# A helical minibinder against the small subunit of 4-hydroxyphenylacetate decarboxylase

The target, from Bacillota: MGNWIINHSDCENFAAIDVDKGICRLSGQLIKTDGDVCEKFEQIPKCRNCIYFKNEQSDGIGSCTGLKKEYWIDGNYKASLCEAYHD

The 93-residue starting binder: QLKQLLLDFLQNYQFKFKKFFKKQYKKNGGNKKQKKFIKKIKKEIHNEFDKMIEKIIEKLDELTDEEIIKIIIEFHDLFEEYIQLIQIMLRRQ

A model of the two together, with the target as the first chain:
């Protein structure tokens, strides 16, 4: 993965309100999504980062091939509970 | 005051929930049994979130800023957990 500009939407501690803003659970403060991340940043494992996520379309939907049945899924969805996730 | 922020948050989550199930029905409802299952899960989960939203609205004027922040975080976490669990259930069909 290259050097992205990571933002708060990529952080486990961020509770999004909309695309522009959310709340950091550690501080309880309202922060802008595109603001600078802090020292306590924890990157979210997302379906698009999984080796079984294939054929991503322009709308961000791809195919998950990591389980018994092929399934369409949004690449932005959190994969923390997924038993098949591998990056 | 954060009351409007909470209302905006709830609207955004209702929209995301609706969009999620529309996509599941379209993309992953390959047969009549699958479509029926998706529709059933949508109804059950929608009713659960509707009940929570009603309770939040009923006490909105009583909520402190601290309570509003806690509600947003807890609701967000519950919604994300439900989305993950629903996807797991649908993939196992």
């Amino acid at each position: 993965m290259g050097n992205w500009i990571i933002n708060h939407s990529d952080c486990e501690n961020f509770a999004a309100i909309d695309v522009d803003k959310g709340i950091c659970r550690l501080s309880g403060q309202l922060i802008k999504t595109d603001g600078d991340v802090c020292e306590k940043f924890e990157q979210i494992p997302k379906c698009r980062n999984c080796i079984y996520f294939k054929n991503e379309q322009s709308d961000g939907i791809g195919s998950c091939t990591g389980l018994k049945k092929e399934y369409w899924i949004d690449g932005n969805y959190k994969a923390s509970l997924c038993e098949a996730y591998h990056d | 005051q954060l009351k409007q922020l909470l209302l905006d948050f709830l609207q955004n989550y209702q929209f995301k929930f609706k969009k999620f199930f529309k996509k599941q029905y379209k993309k992953n409802g390959g047969n009549k049994k699958q479509k029926k299952f998706i529709k059933k899960i949508k109804k059950e989960i929608h009713n659960e979130f509707d009940k929570m939203i009603e309770k939040i609205i009923e006490k909105l004027d009583e909520l402190t800023d601290e309570e509003i922040i806690k509600i947003i975080i807890e609701f967000h976490d519950l919604f994300e957990e439900y989305i993950q669990l629903i996807q797991i259930m649908l993939r196992r069909q």

The site on this decarboxylase subunit ran from strand residues Ala15, Ile17 and Ile23, past Tyr71 and Trp72, to a loop carrying Tyr77 and Leu81. The binder faced it with helices 1 and 3. All structures and binding effects here were inferred by computation, not observed.

Each variant was compared with the parent, the best design up to that point. Replaced residues are always the binder's, and the residues they touch are the target's.

## Around the target's Ile17 and Ile23

The first variant was Asn12→Met + Ile73→Arg + Gln84→Asp. Asn12 had hydrogen-bonded to the Ile17 backbone, Ile73 had packed against Ile23 and Arg25, and Gln84 had bonded to the backbone of Ser80 and Leu81. The result was a large predicted loss, with no reliable binding pose. Arginine may have been repelled by the target's Arg25, and aspartate may have been too short to reach the loop.

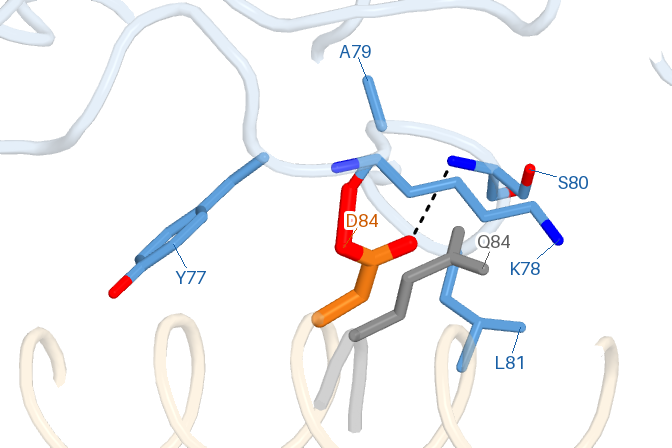
Gln84→Asp beside the target's Lys78, Ser80 and Leu81, with the old side chain gray, the new one orange and target residues blue. The close-ups each come from a single predicted structure, whose polar contacts are dashed; the text follows the consensus of the predictions, so the two can differ.

Leu5→Met + Asn12→His + Glu81→Asp changed a leucine lying against Ile17, Lys21 and Leu30, the asparagine bonded to Ile17, and a glutamate grazing Leu81. Predicted affinity was about level. Met5 kept Ile17 and Leu30, while His12 gave up the backbone bond, suggesting that bond was dispensable.

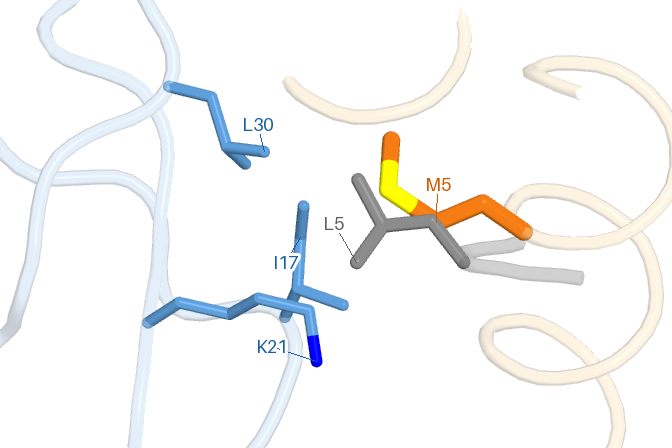
Leu5→Met with the target's Ile17, Lys21 and Leu30.

Leu5→Gln + Glu81→Lys + Arg92→Lys revisited two of those positions, along with the arginine paired with Glu83. The prediction hardly moved. Gln5 let go of Ile17, apparently at little cost, and Lys92 preserved the salt bridge, as its positive charge allowed.

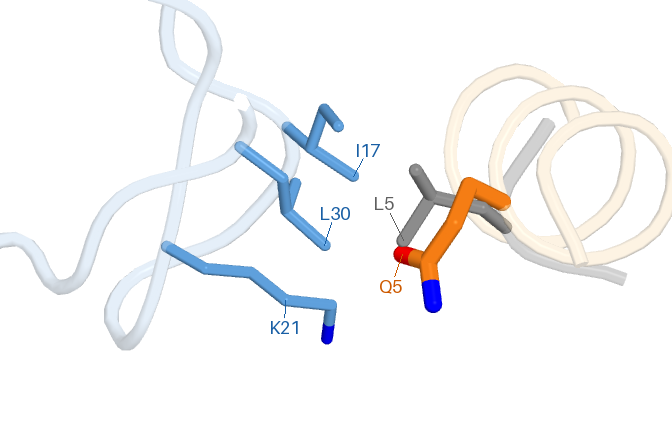
Leu5→Gln near the target's Ile17, Lys21 and Leu30.

In Phe9→Trp + Phe20→Lys + Ile73→Pro, the outgoing residues had touched Ile17, Tyr77, and Ile23 and Arg25, respectively. This variant tied with the parent in the prediction. Trp9 still met Ile17, Lys20 bonded to Tyr77 through its own backbone, and Pro73 lay against Ala15 and Ile23. Proline usually strains a helix, but its compact, nonpolar ring may have suited this spot.

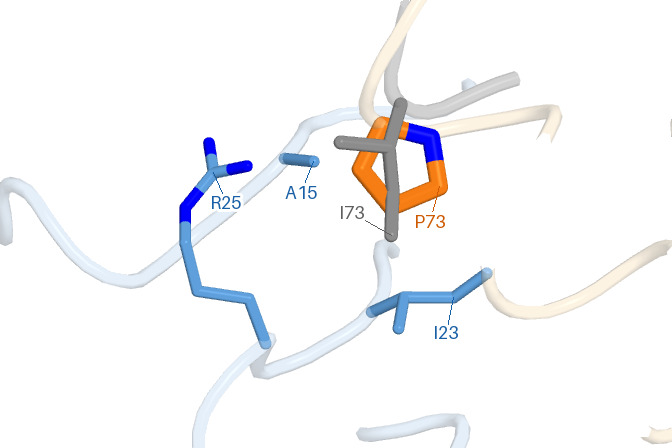
Ile73→Pro among the target's Ala15, Ile23 and Arg25.

Leu5→Tyr + Ile73→Met + Arg91→Gln replaced the leucine by Ile17, the isoleucine by Ile23, and an arginine resting on Leu67 and Tyr71. Predicted affinity was lower. Tyr5 and Gln91 kept their predecessors' partners, but Met73 touched only Arg25, so lost packing on Ile23 was one plausible cause.

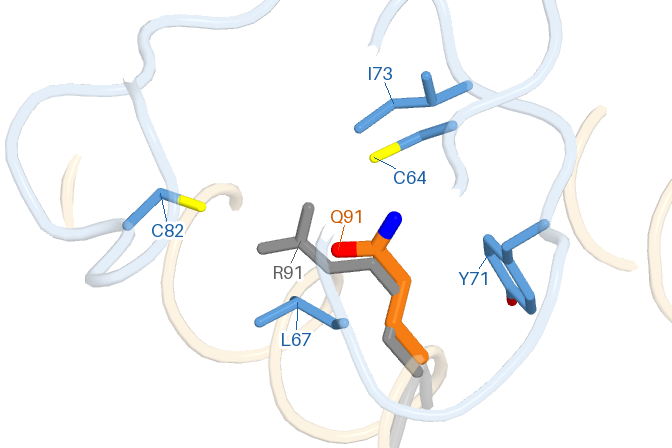
Arg91→Gln near the target's Leu67 and Tyr71.

Next came Asn28→Val + Ile69→Glu + Glu80→Arg. Asn28 had contacted Tyr71 and Trp72, bonding to the latter's backbone; Ile69 had covered Ile23 and Gly28; Glu80 had only brushed Lys78. The variant came out far behind in the prediction and found no dependable pose. A carboxylate against nonpolar Ile23 was a likely liability, since burying charge means shedding water.

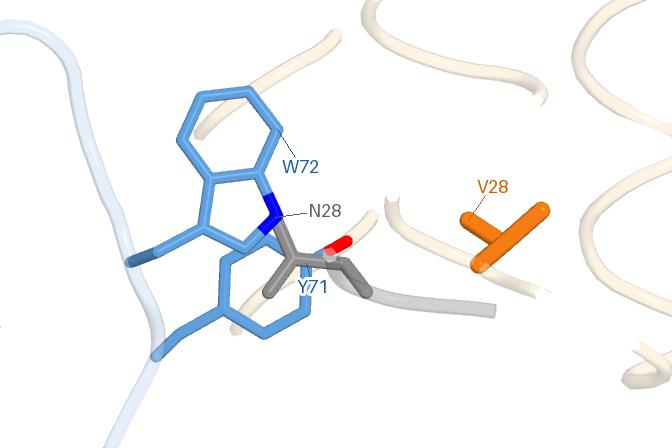
Asn28→Val beside the target's Tyr71 and Trp72.

Asn12→His + Ile72→Arg + Asp77→Glu altered the bond to Ile17, an isoleucine spanning Ile17 and Ile23, and the salt bridge to Arg25. A large predicted loss followed, and the pose became uncertain. His12 had been tolerated earlier, which pointed toward the charge introduced between two target isoleucines, the lengthened acid, or both.

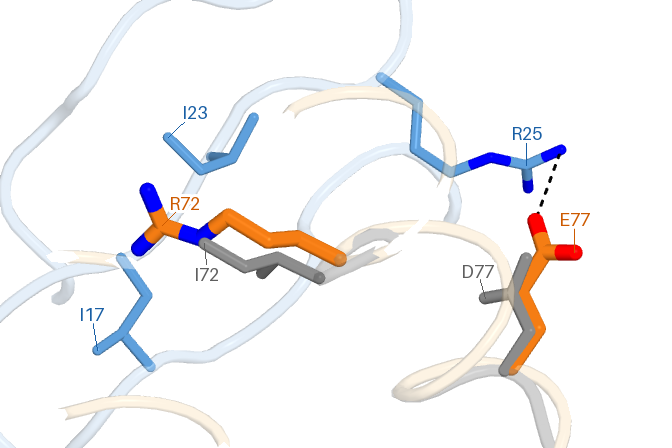
Ile72→Arg and Asp77→Glu with the target's Ile17, Ile23 and Arg25.

## The target's Leu81 loop, Tyr71 and Ala15

Phe9→Tyr + Gln84→Phe + Leu90→Glu changed residues that had met Ile17, the Ser80–Leu81 backbone and Tyr71, in that order. It came out behind in the prediction. Tyr9 stayed on Ile17 and Glu90 bonded to Tyr71. Phe84 packed against Leu81 and Cys82, but its ring could not make the backbone hydrogen bonds, and the binder's Ile88 also lost Leu81. Both changes may have loosened the hold on the loop.

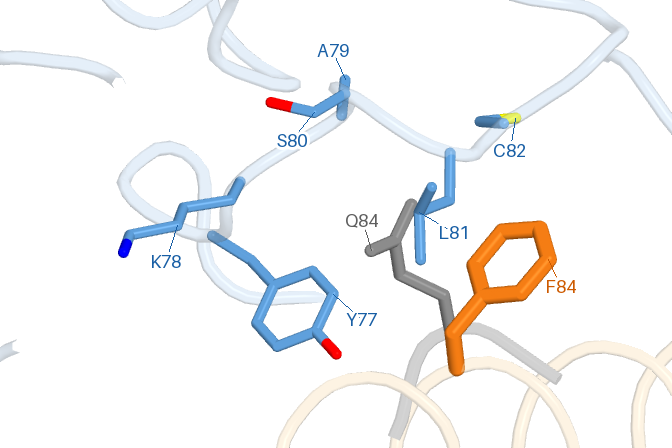
Gln84→Phe against the target's Ser80, Leu81 and Cys82.

Before Lys23→Glu + His76→Gln + Ile88→Val, these positions had rested on Ile61, Ala15 and Leu81, respectively. The variant brought a predicted loss. Gln76 and Val88 kept their partners, whereas Glu23 left Ile61 and the binder's Lys27 abandoned Trp72 for Asp59. New salt bridges formed but apparently did not compensate.

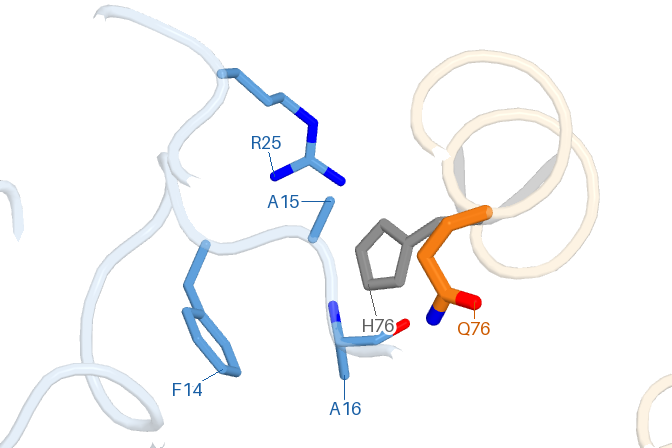
His76→Gln near the target's Phe14, Ala15 and Ala16.

Gln24→Arg + Gln87→Glu + Leu90→Gln involved a glutamine bonded to Tyr71, another lying on the target's Ile73 and Tyr77, and a leucine against Tyr71. There was no clear predicted change. Glu87 lost Tyr77, while Arg24 and Gln90 both bonded to Tyr71, whose hydroxyl seemed to accept varied polar partners.

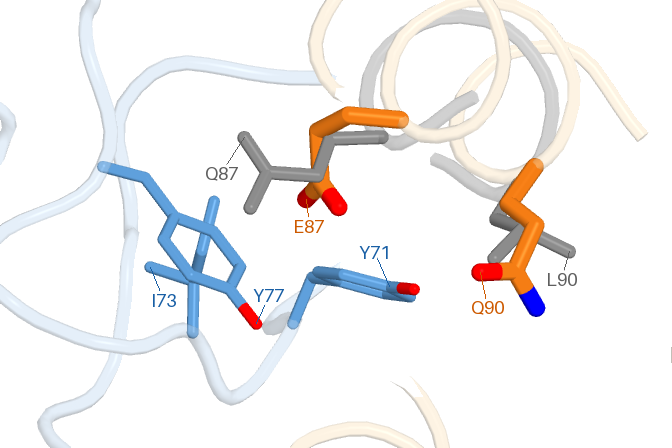
Gln87→Glu and Leu90→Gln with the target's Tyr71, Ile73 and Tyr77.

Ile69→His + Ile72→Tyr + Ile73→Lys replaced the cluster of isoleucines surrounding the target's Ile23. Predicted affinity was far lower, and no convincing pose emerged. The larger, more polar side chains probably disrupted a snug hydrophobic contact, with Lys73 also bringing positive charge near Arg25.

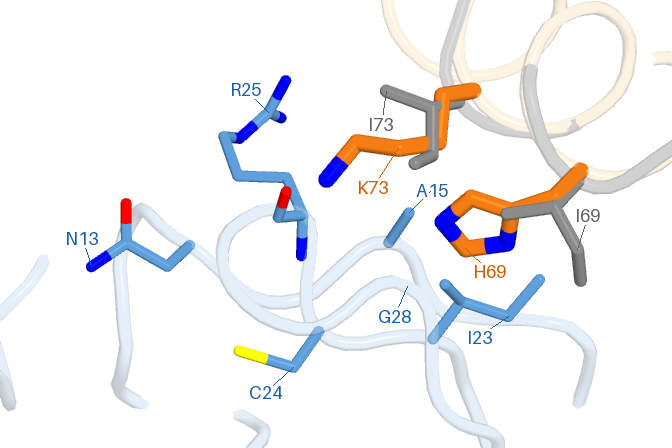
Ile69→His and Ile73→Lys, overlaid on the parent's pose, near the target's Ala15, Ile23, Arg25 and Gly28.

Gln24→Leu + His76→Arg + Leu90→Glu changed the histidine over Ala15 and two residues contacting Tyr71. This one fell well behind in the prediction. Leu24 made no lasting contact, Arg76 bonded to the backbone of Glu12 and Phe14, and Glu90 again bonded to Tyr71. Those new bonds did not explain the loss; crowding or repulsion from Arg76 near the target's Arg25 was a possibility.

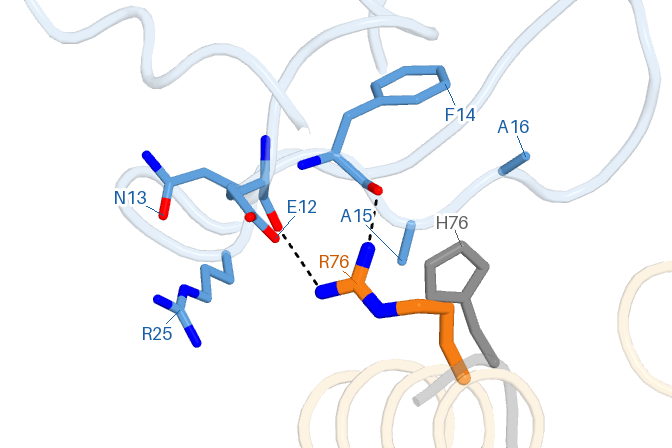
His76→Arg with the target's Glu12, Phe14, Ala15 and Arg25.

Leu5→Ser + Gln34→Thr + Gln84→Glu altered the leucine by Ile17, a glutamine skimming Lys69, and the glutamine holding the Leu81 loop. Predicted affinity was essentially unchanged, although Ser5 scarcely reached the target and Thr34 lost touch. Glu84 kept the bond to the Leu81 backbone, probably because it has glutamine's length and can still accept hydrogen bonds.

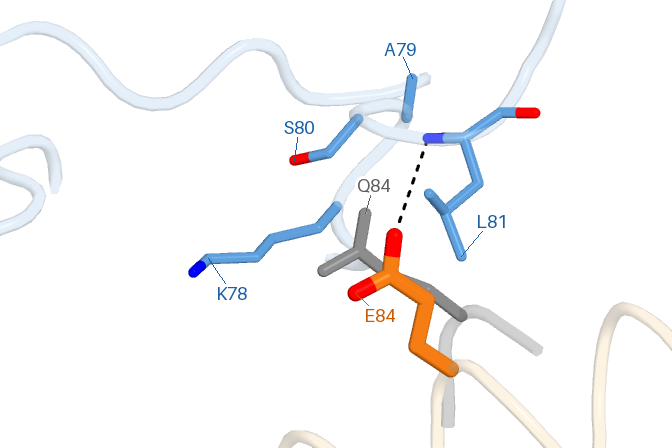
Gln84→Glu beside the target's Lys78, Ser80 and Leu81.

Ile73→Val + Asp77→Glu + Gln84→Arg touched the contacts with Ile23, Arg25 and the loop backbone together. The predicted loss was large, with no trustworthy pose. Arginine, a hydrogen-bond donor, was probably a poor match for a loop that had accommodated glutamate and carried Lys78, though either other replacement could have contributed.

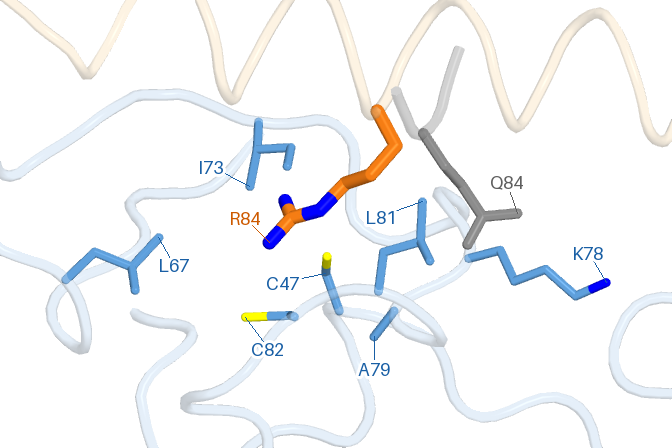
Gln84→Arg near the target's Lys78, Ala79, Leu81 and Cys82.

At the binder's C-terminus, Leu90→Phe + Arg92→Lys + Gln93→Tyr replaced residues that had packed on Tyr71, paired with Glu83 and grazed Lys69. The prediction showed neither gain nor loss. Each newcomer kept its predecessor's role and Lys92 added Leu67, suggesting that extra aromatic bulk offered little here.

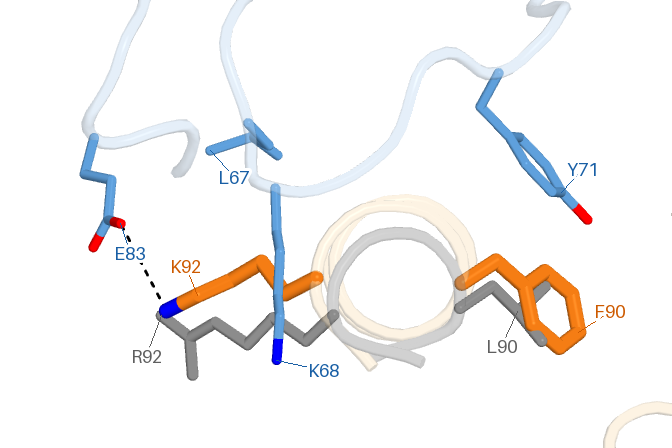
Arg92→Lys and Leu90→Phe with the target's Leu67, Tyr71 and Glu83.

## Helices 1 and 3 along the target's strands

Phe9→Ala + Tyr13→Ala + Glu54→Asn removed a ring lying on Ile17, a ring just reaching Ala16, and a helix 2 acid with no steady contact. The variant came out ahead in the prediction and became the parent. Ala9 still touched Ile17, while Ala13 and Asn54 stayed clear of the target. The binder's Asn12 gained packing on Ile17, and its Ile73 on Ala15. Less bulk may have let the helices settle better, though no single replacement could be credited.

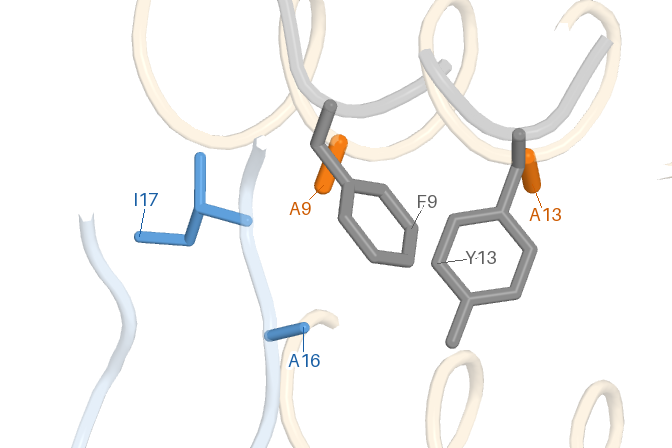
Phe9→Ala and Tyr13→Ala beside the target's Ala16 and Ile17.

In this new parent, Gln24 only brushed Trp72 and Tyr77, Gln87 lay on the target's Ile73 and Tyr77, and Ile88 met Leu81. Gln24→His + Gln87→Asn + Ile88→Leu left predicted affinity about the same. His24 bonded to Tyr71 as the binder's Asn28 lost that bond, Asn87 kept only Tyr77, and Leu88 added Cys82. The exchanges may simply have cancelled out.

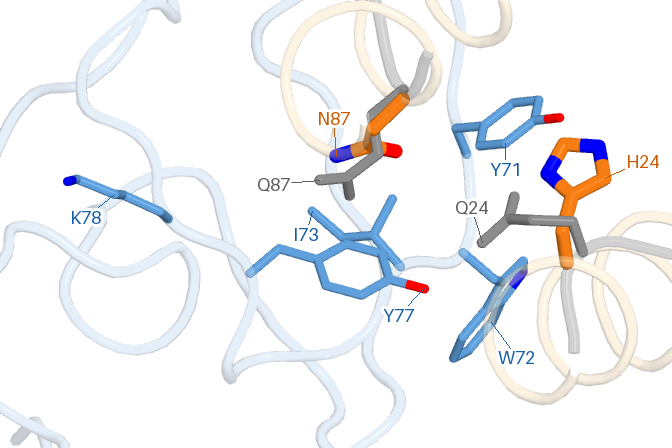
Gln87→Asn and Gln24→His with the target's Tyr71, Trp72, Ile73 and Tyr77.

Ile73→Trp + Gln84→His + Arg91→Met replaced the isoleucine on Ala15, Ile23 and Arg25, the loop-binding glutamine, and the arginine on Leu67 and Tyr71. Predicted affinity dropped sharply. Met91 added Cys64, and His84 shifted its backbone bonding to Lys78. Trp73 spread from Asn13 to Arg25, yet it and the binder's Ile69 and Ile72 all lost Ile23. The bulky ring may have wedged helix 3 off that patch.

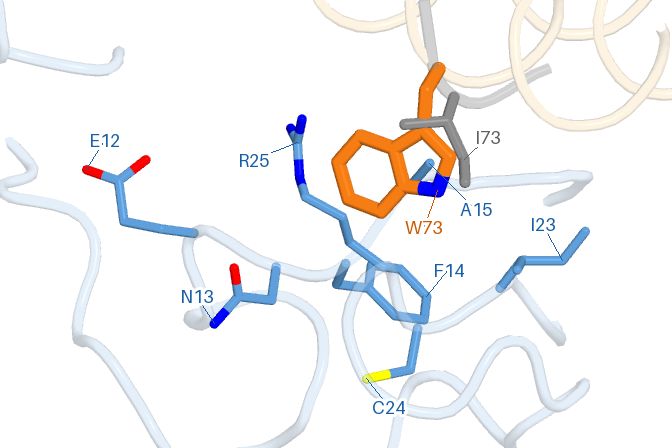
Ile73→Trp among the target's Asn13, Phe14, Ala15, Ile23 and Arg25.

Asn12→Phe + Asn28→Phe + Gln84→Glu changed residues that, in this parent, bonded to the Ile17 backbone, to Tyr71 and to the Ser80–Leu81 backbone, respectively. It delivered a predicted gain and was carried forward. Phe12 lay across Ala16, Ile17, Asp18 and Val19, and Phe28 packed against Trp72. Glu84 retained the loop bonds, and the binder's Gln87 gained one to the Lys78 backbone. Since Glu84 had appeared in a neutral variant, the rings were plausible contributors, covering nonpolar surface better than asparagine.

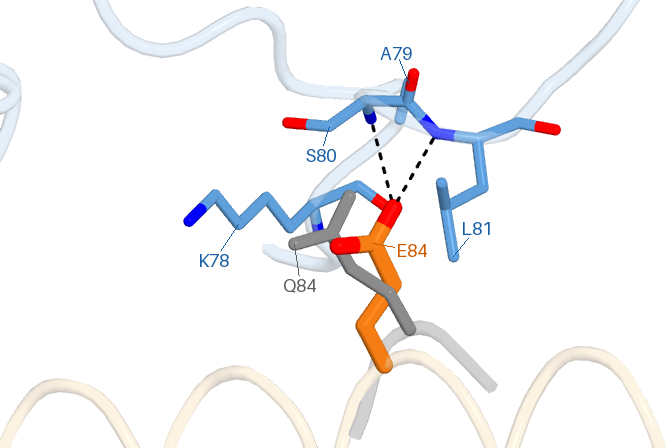
Gln84→Glu with the target's Lys78, Ala79, Ser80 and Leu81.

## The whole interface

The best design carried Phe9→Ala + Asn12→Phe + Tyr13→Ala + Asn28→Phe + Glu54→Asn + Gln84→Glu. Its predicted affinity was far higher than the starting binder's, and its interface was modelled with confidence.

Its sequence: QLKQLLLDALQFAQFKFKKFFKKQYKKFGGNKKQKKFIKKIKKEIHNEFDKMINKIIEKLDELTDEEIIKIIIEFHDLFEEYIELIQIMLRRQ

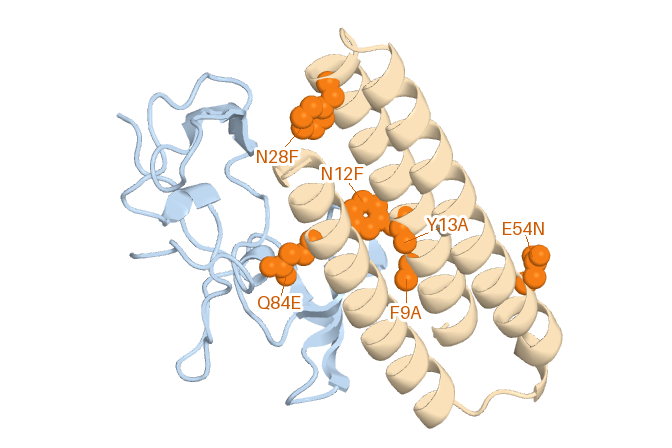
The final complex, with the target pale blue, the binder pale orange and side chains that differ from the start as orange spheres.

Replacements always came in groups, so the lessons for single positions remain inferences. The predictions favored isoleucines at binder positions 69, 72 and 73, covering the target's Ala15, Ile17 and Ile23. Charged or bulky residues there always accompanied large losses. Nearby, they favored keeping the binder's His76 over Ala15 and its Asp77 paired with Arg25.

At the target's Ser80–Leu81 backbone, the predictions favored glutamate or glutamine at binder position 84 over aspartate, arginine or a ring. The binder's Leu85 and Ile88 supplied nonpolar cover for Leu81, and a positive residue at 92 met Glu83. Variants that replaced the binder's Arg91 or put glutamate at 90 fell behind.

On helix 1, the favored combination was alanine at 9 and 13, with phenylalanine at 12 along the target's Ala16–Val19 stretch and at 28 against Trp72. Position 5 was fairly permissive. Overall, the predictions favored well-fitted nonpolar packing and a preserved hold on the loop backbone, and they disfavored new contacts that came at the expense of the target's Ile23.